Engineer: The target is the probable nicotinate-nucleotide adenylyltransferase of Staphylococcus aureus: MKKIVLYGGQFNPIHTAHMIVASEVFHELQPDEFYFLPSFMSPLKKHNNFIDVQHRLTMIQMIIDELGFGDICDDEIKRGGQSYTYDTIKAFKEQHKDSELYFVIGTDQYNQLEKWYQIEYLKEMVTFVVVNRDKNSQNVENAMIAIQIPRVDISSTMIRQRVSEGKSIQVLVPKSVENYIKGEGLYEH
The starting design is a 66-residue minibinder: SPHYKEVMGMLEVLFENYGEDLGVKSLKEMVDLAKKFAKEEGIPFEDSLKNDDDIDDFLYFVRENQ

Predicted structure:
């Protein structure tokens, strides 16, 4: 059976900490396919941190090119509204019936999983991969996978704030993404 | 709605785990910060904190607003 990993996020922008998660999961699980799953974002703000979805997709592709693996699943963007993970995975599973699906979550999501919409059916469709950045081990359910990854405190909010203040984002994103943000004038008030 | 339940469930977890370290005194304060965060991000409150990176963004936001 084909192994497929799904990694969800806003990716606004995608950055070095996302690359670390993707790389650590990819090399631990050695999946046949790895998908970045960008969330839909409402275009409510005109002059702030909001950017056209095509910019987010371009920057994700730049990270894929740097990593040497991965693809983009834009199903949630095409749907154009609020998505439950259950609905996205159900649709993905129907298109990939002969595959084992792995869904990446953090420890905070793991601790909240019982509140997820249709979680019991979702657990039947995917194996959760719980990435842990803390030094303490994370005990997970027997059906799930725990992966220890290096702790890196980078967030997209930090990056957007630095750009708006004229501060450097060097190494917080790869050089290609840095050049793209500057060249397109993204996140500049 | 189920979206609302998910975001509220996440805020309960984040308050329990990080509230003291972040100087957040109540779940109500954490919820109010999340509504401010979602407004600044340009996303509906019910859609915030879905992904692990949303959570990281929110926690950074909280630290910067204390």
């Amino acid at each position: 059976m084909k192994k497929i990993v799904l990694y969800g996020g806003q990716f606004n922008p995608i950055h070095t900490a996302h690359m670390i998660v993707a790389s650590e999961v990819f090399h631990e699980l050695q999946p046949d396919e790895f998908y970045f799953l960008p969330s839909f974002m409402s275009p409510l703000k005109k002059h702030n941190n909001f950017i056209d979805v095509q910019h987010r997709l371009t920057m994700i592709q730049m990270i894929i090119d740097e990593l040497g693996f991965g693809d983009i699943c834009d199903d949630e963007i095409k749907r154009g509204g609020q998505s439950y993970t259950y609905d996205t995975i159900k649709a993905f599973k129907e298109q990939h019936k002969d595959s084992e699906l792995y869904f990446v979550i953090g420890t905070d999501q793991y601790n909240q999983l019982e509140k997820w919409y249709q979680i019991e059916y979702l657990k039947e469709m995917v194996t959760f991969v719980v990435v842990n950045r803390d030094k303490n081990s994370q005990n997970v359910e027997n059906a799930m996978i725990a992966i220890q990854i290096p702790r890196v405190d980078i967030s997209s909010t930090m990056i957007r704030q630095r750009v708006s203040e004229g501060k450097s984002i060097q190494v917080l994103v790869p050089k290609s993404v840095e050049n793209y943000i500057k060249g397109e004038g993204l996140y500049e008030h | 709605s189920p979206h609302y339940k998910e975001v509220m469930g996440m805020l309960e977890v984040l308050f329990e785990n990080y509230g003291e370290d972040l100087g957040v005194k109540s779940l109500k304060e954490m919820v109010d910060l999340a509504k401010k965060f979602a407004k600044e991000e340009g996303i509906p409150f019910e859609d915030s904190l879905k992904n692990d990176d949303d959570i990281d963004d929110f926690l950074y936001f909280v630290r910067e607003n204390q």
Where do they meet?

Analyst: The binder's first helix lies against target Y84, D108, Q112 and W116, and its second reaches target R160. A loop and the acidic start of helix 3 meet target G8 to F11, H18, R133 and T157. These binders were never made or assayed, so every structure and outcome is a prediction.

Engineer: What does D47F do in the first trial?

Analyst: It is expected to be a stronger binder and becomes the incumbent. Both loop side chains rest against target Q82, so the contacts leave the gain unexplained, though shedding a negative charge may help.

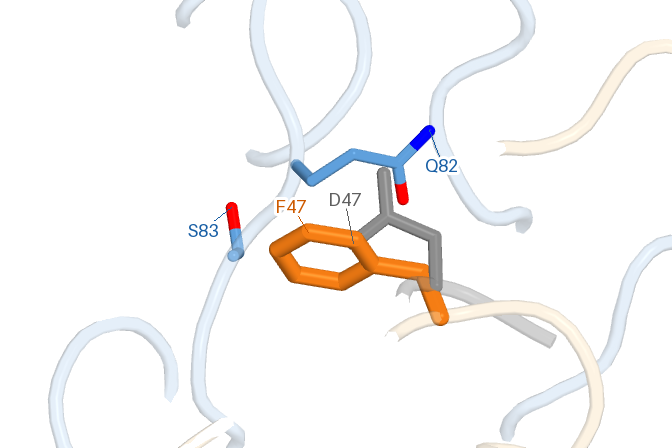
D47F beside target Q82 and S83, with the old side chain gray, the new one orange and target residues blue. Each close-up shows one of several predicted models, with close polar atoms joined by dashes; some don't hold up in repeat predictions, and the text doesn't count them.

Engineer: And Y60W?

Analyst: It is far inferior by the score. In helix 3, tryptophan keeps tyrosine's contacts with target T157 and M158 and a hydrogen bond to target Q161, but no longer nestles against that glutamine. The larger ring may fit less well.

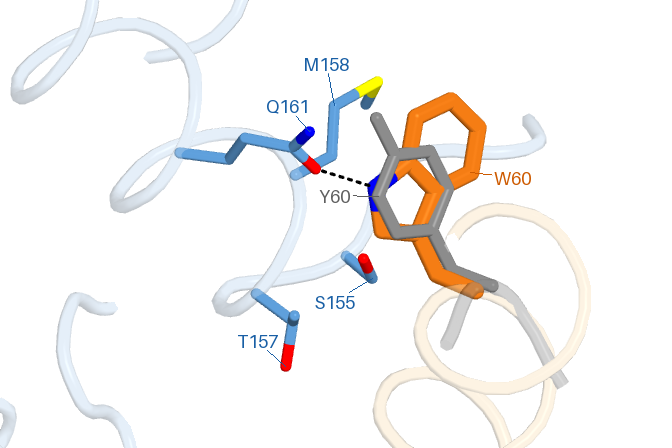
Y60W with target T157, M158 and Q161.

Engineer: How does E41K fare?

Analyst: A much weaker binder is expected. Glutamate in helix 2 forms a salt bridge with target R160 and hydrogen bonds to target H47 and N49. With lysine the binder cannot be placed reliably, plausibly because like charges now repel.

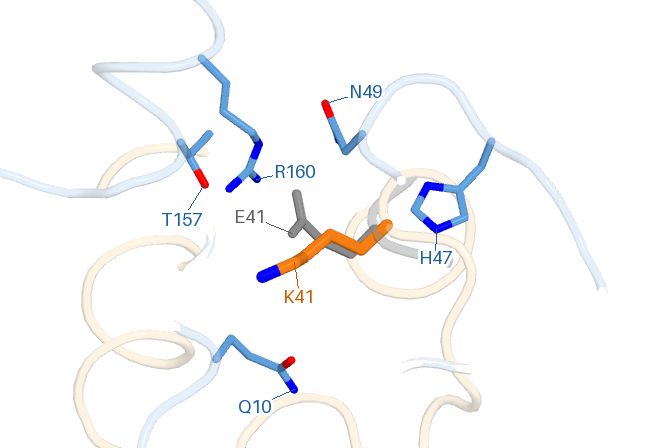
E41K laid onto the earlier pose, near target H47, N49 and R160.

Engineer: What about L14R+D57Q?

Analyst: By the score, the pair is far inferior. Arginine in helix 1 adds a salt bridge to target D108. Glutamine in helix 3 reaches target Q10 and R160 but gives up aspartate's hydrogen bonds to the backbone of target S156 and T157. That backbone may prefer a short carboxylate, though neither mutation is isolated.

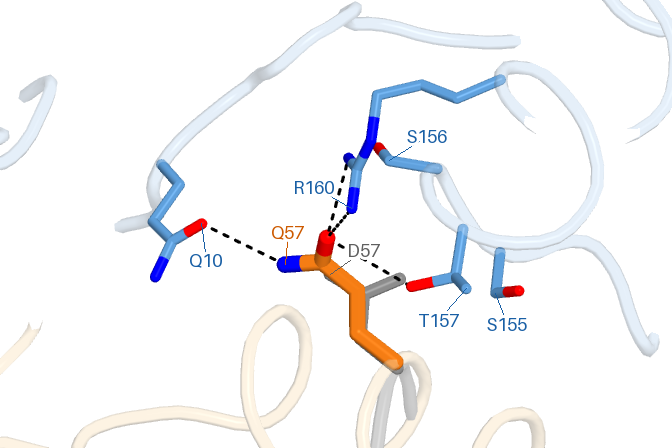
D57Q among target Q10, S156, T157 and R160.

Engineer: What happens with E41Y?

Analyst: It is expected to be a far weaker binder. The ring lies against target N49, T157 and R160, but glutamate's salt bridge and hydrogen bonds vanish. Packing seems a poor substitute for polar contacts here.

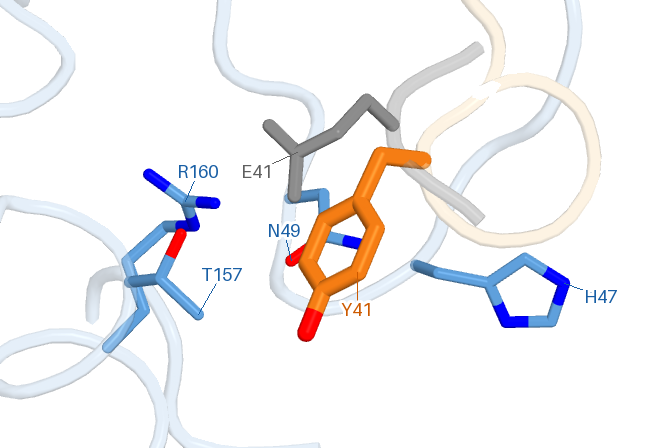
E41Y with target N49, T157 and R160.

Engineer: And E6K+N51G?

Analyst: That variant is inferior by the score. Lysine in helix 1 still meets target W116 but loses glutamate's hydrogen bonds to target Q112 and Y117. In the loop, glycine gives up asparagine's fit against target G8 and G9 and its bond to target S39. Either loss could be responsible.

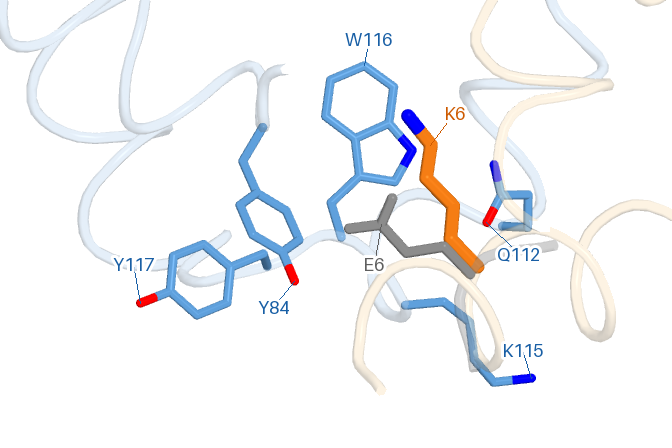
E6K near target Q112, W116 and Y117.

Engineer: How does K5Q compare?

Analyst: The prediction is a weaker binder. Lysine in helix 1 lies along target K115, which glutamine only grazes. Some contacts with target Y84 also go, so the cost may be partly indirect.

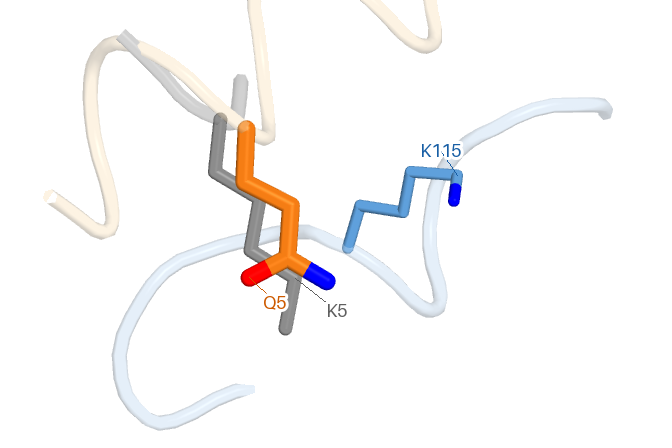
K5Q beside target K115.

Engineer: What comes of E6P+N17Q?

Analyst: It is far inferior by the score. Proline loses glutamate's hydrogen bonds and its packing against target Y84 and W116, and may distort helix 1. Binder position 17 only brushes the target before and after, making proline the likelier, though unproven, cause.

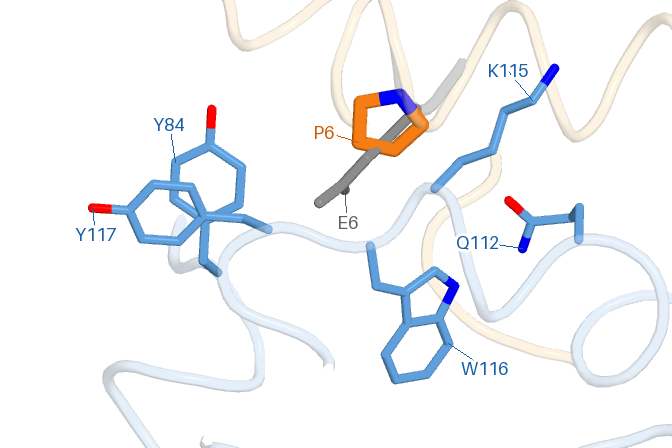
E6P with target Y84, Q112, W116 and Y117.

Engineer: And D53E?

Analyst: Expect a much weaker binder. Glutamate in helix 3 keeps the hydrogen bonds to target H18 and the backbone of target Q10 and F11, yet distant binder H3 loses its bonds to target Y84. The extra methylene may nudge the whole binder.

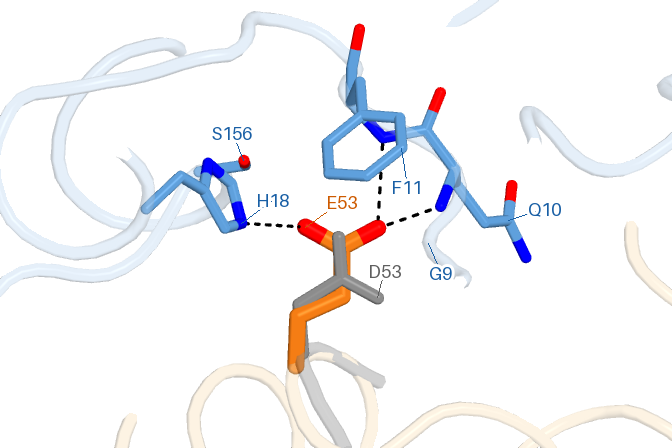
D53E among target G9, Q10, F11 and H18.

Engineer: What does H3Y+Y18R do?

Analyst: It is superior by the score and joins D47F in the incumbent. Tyrosine at binder position 3 rests against target Y84 without histidine's hydrogen bonds. At the other end of helix 1, arginine replaces a hydrogen bond to target D108 with a salt bridge. Charge pairing plausibly helps, but the credit cannot be divided.

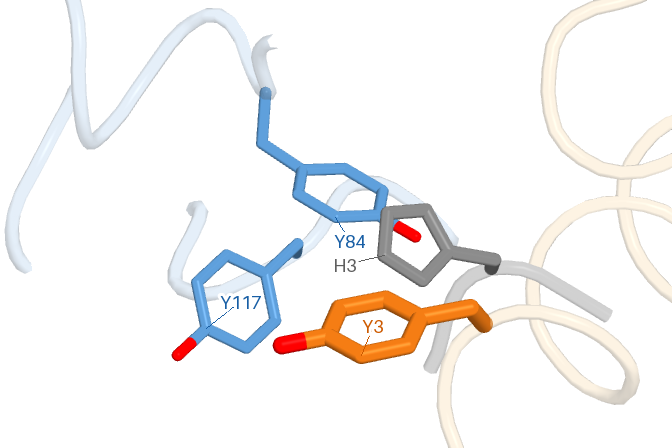
H3Y beside target Y84 and Y117.

Engineer: How about M10F+E64Q?

Analyst: This is expected to be a far weaker binder. Phenylalanine in helix 1 still meets target Q112 and W116, but the backbone hydrogen bond to Q112 goes and the binder shifts. Binder position 64 loses only a glancing contact with target Q161. The rigid ring may fit worse than flexible methionine, though it is not tried alone.

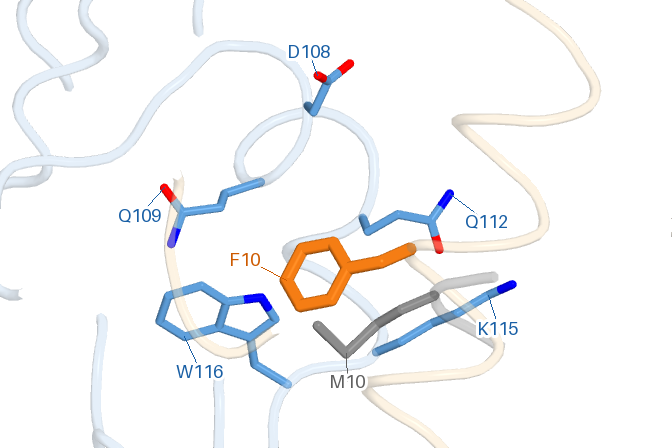
M10F near target D108, Q112 and W116.

Engineer: And E6M?

Analyst: By the score it is far inferior. Glutamate lies against target K115, W116 and Y117 and hydrogen bonds to the Y117 backbone. Methionine yields no dependable binding arrangement, suggesting that this polar anchor matters.

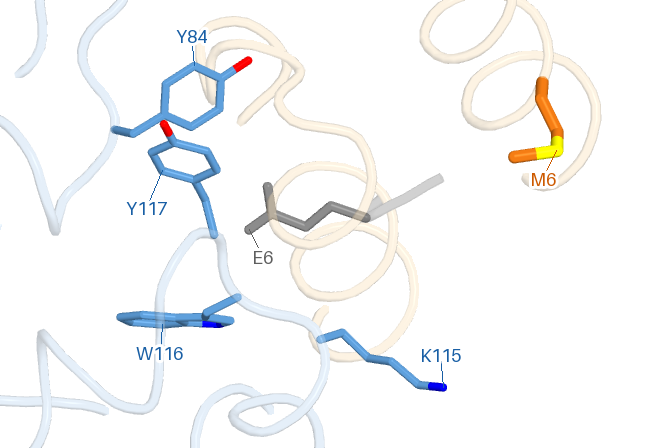
E6M laid onto the earlier pose, near target K115, W116 and Y117.

Engineer: What happens with K39R+F45Y?

Analyst: A stronger binder is expected, and both mutations enter the incumbent. The old lysine in helix 2 only skims target L44 and H47, and arginine makes no lasting contact. Neither does either ring at loop position 45. Contacts rearrange elsewhere, with binder Y3 meeting target S83, but they do not clearly explain the gain.

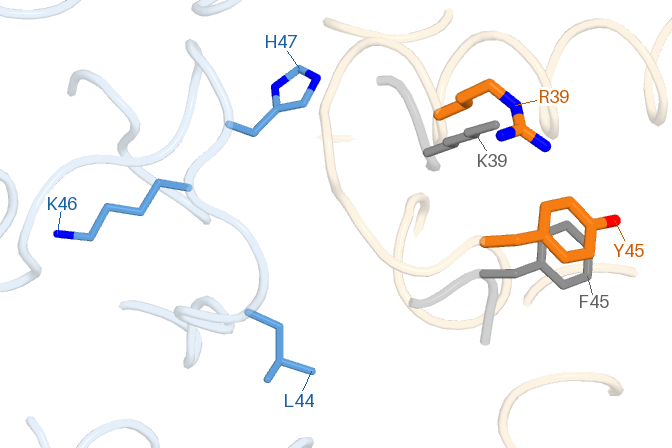
K39R+F45Y with target L44, K46 and H47.

Engineer: How does E12A fare?

Analyst: It is far inferior by the score. This helix 1 glutamate only grazes target K115, and alanine loses even that, while binder D53 loses packing against target Q10 and H18. Longer-range charge attraction may matter, but the local contact hardly explains so large a drop.

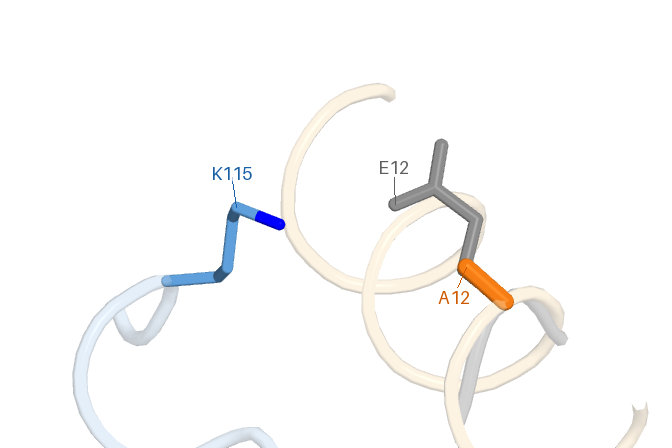
E12A beside target K115.

Engineer: And E40Y?

Analyst: The score is essentially unchanged, so the incumbent stays. This helix 2 position bonds to target N49 through its backbone, which tyrosine can do too. An added backbone bond to target H47 brings no evident benefit.

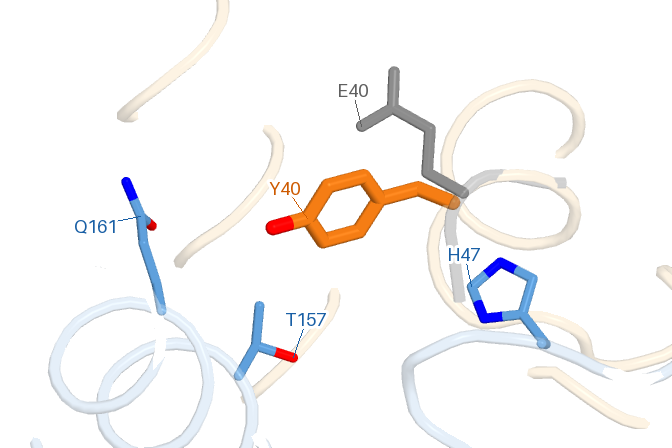
E40Y near target H47, T157 and Q161.

Engineer: What about E41Q+F47R?

Analyst: Predicted binding is about level, and neither mutation is kept. Glutamine trades the salt bridge for hydrogen bonds to target R160 and N49. Arginine still lies against target Q82 and adds hydrogen bonds to it and the backbone of target S83. Both changes may be neutral, or they may cancel.

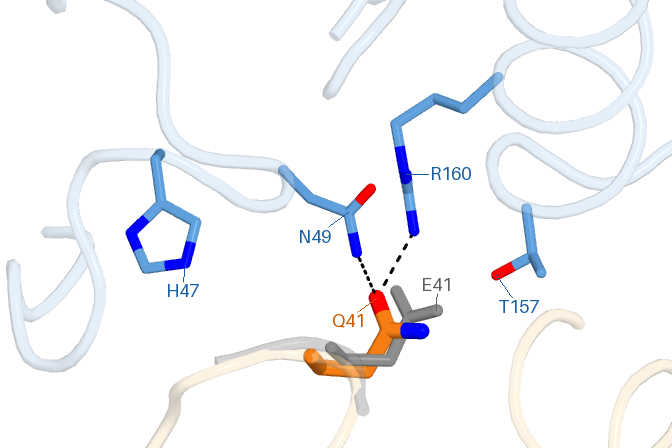
E41Q with target H47, N49 and R160.

Engineer: And N51Y+I55P?

Analyst: It is expected to be a much weaker binder. In the incumbent, asparagine fits against target G8, G9 and S39, and isoleucine against target D108. The variant has no reliable placement. Tyrosine may crowd the site, proline may disturb helix 3, or both.

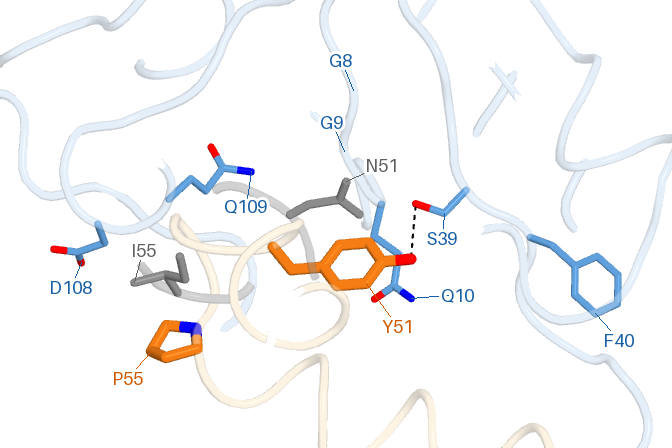
N51Y+I55P laid onto the earlier pose, near target G8, G9, S39 and D108.

Engineer: Which design is best overall?

Analyst: The one carrying H3Y+Y18R+K39R+F45Y+D47F, which has a confidently modelled interface and is expected to be a far stronger binder than the start: SPYYKEVMGMLEVLFENRGEDLGVKSLKEMVDLAKKFAREEGIPYEFSLKNDDDIDDFLYFVRENQ

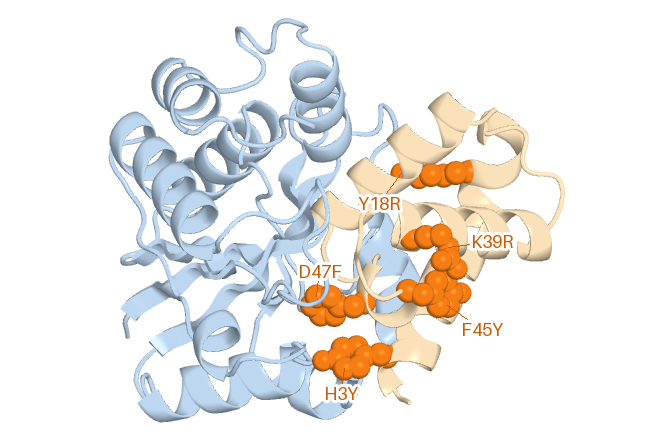
The final complex, with the target pale blue, the binder pale orange and side chains that differ from the start as orange spheres.

Engineer: What does this target want from a binder?

Analyst: The predictions favor short acidic side chains in helix 3. Binder D53 engages target H18 and the backbone of target Q10 and F11, binder D57 meets target S156 and T157, and binder D52 and D56 pair with target R133. Just before them, binder K50 pairs with target E76 and binder N51 bonds to target S39.

They also favor glutamate at binder position 6 for the backbone of target Y117, and glutamate, or possibly glutamine, at 41 for target R160. The best design surrounds target D108 with binder M10, L14, I55 and R18, and sets aromatic rings at binder positions 3, 47 and 60 against target Y84, Q82 and M158 respectively.

They disfavor lengthening binder D53, enlarging binder Y60, and putting lysine or tyrosine at 41. Paired mutations also cast doubt on prolines in the helices and bulky rings at binder positions 10 and 51. Binder K5 and E12, near target K115, are best kept despite their modest contacts.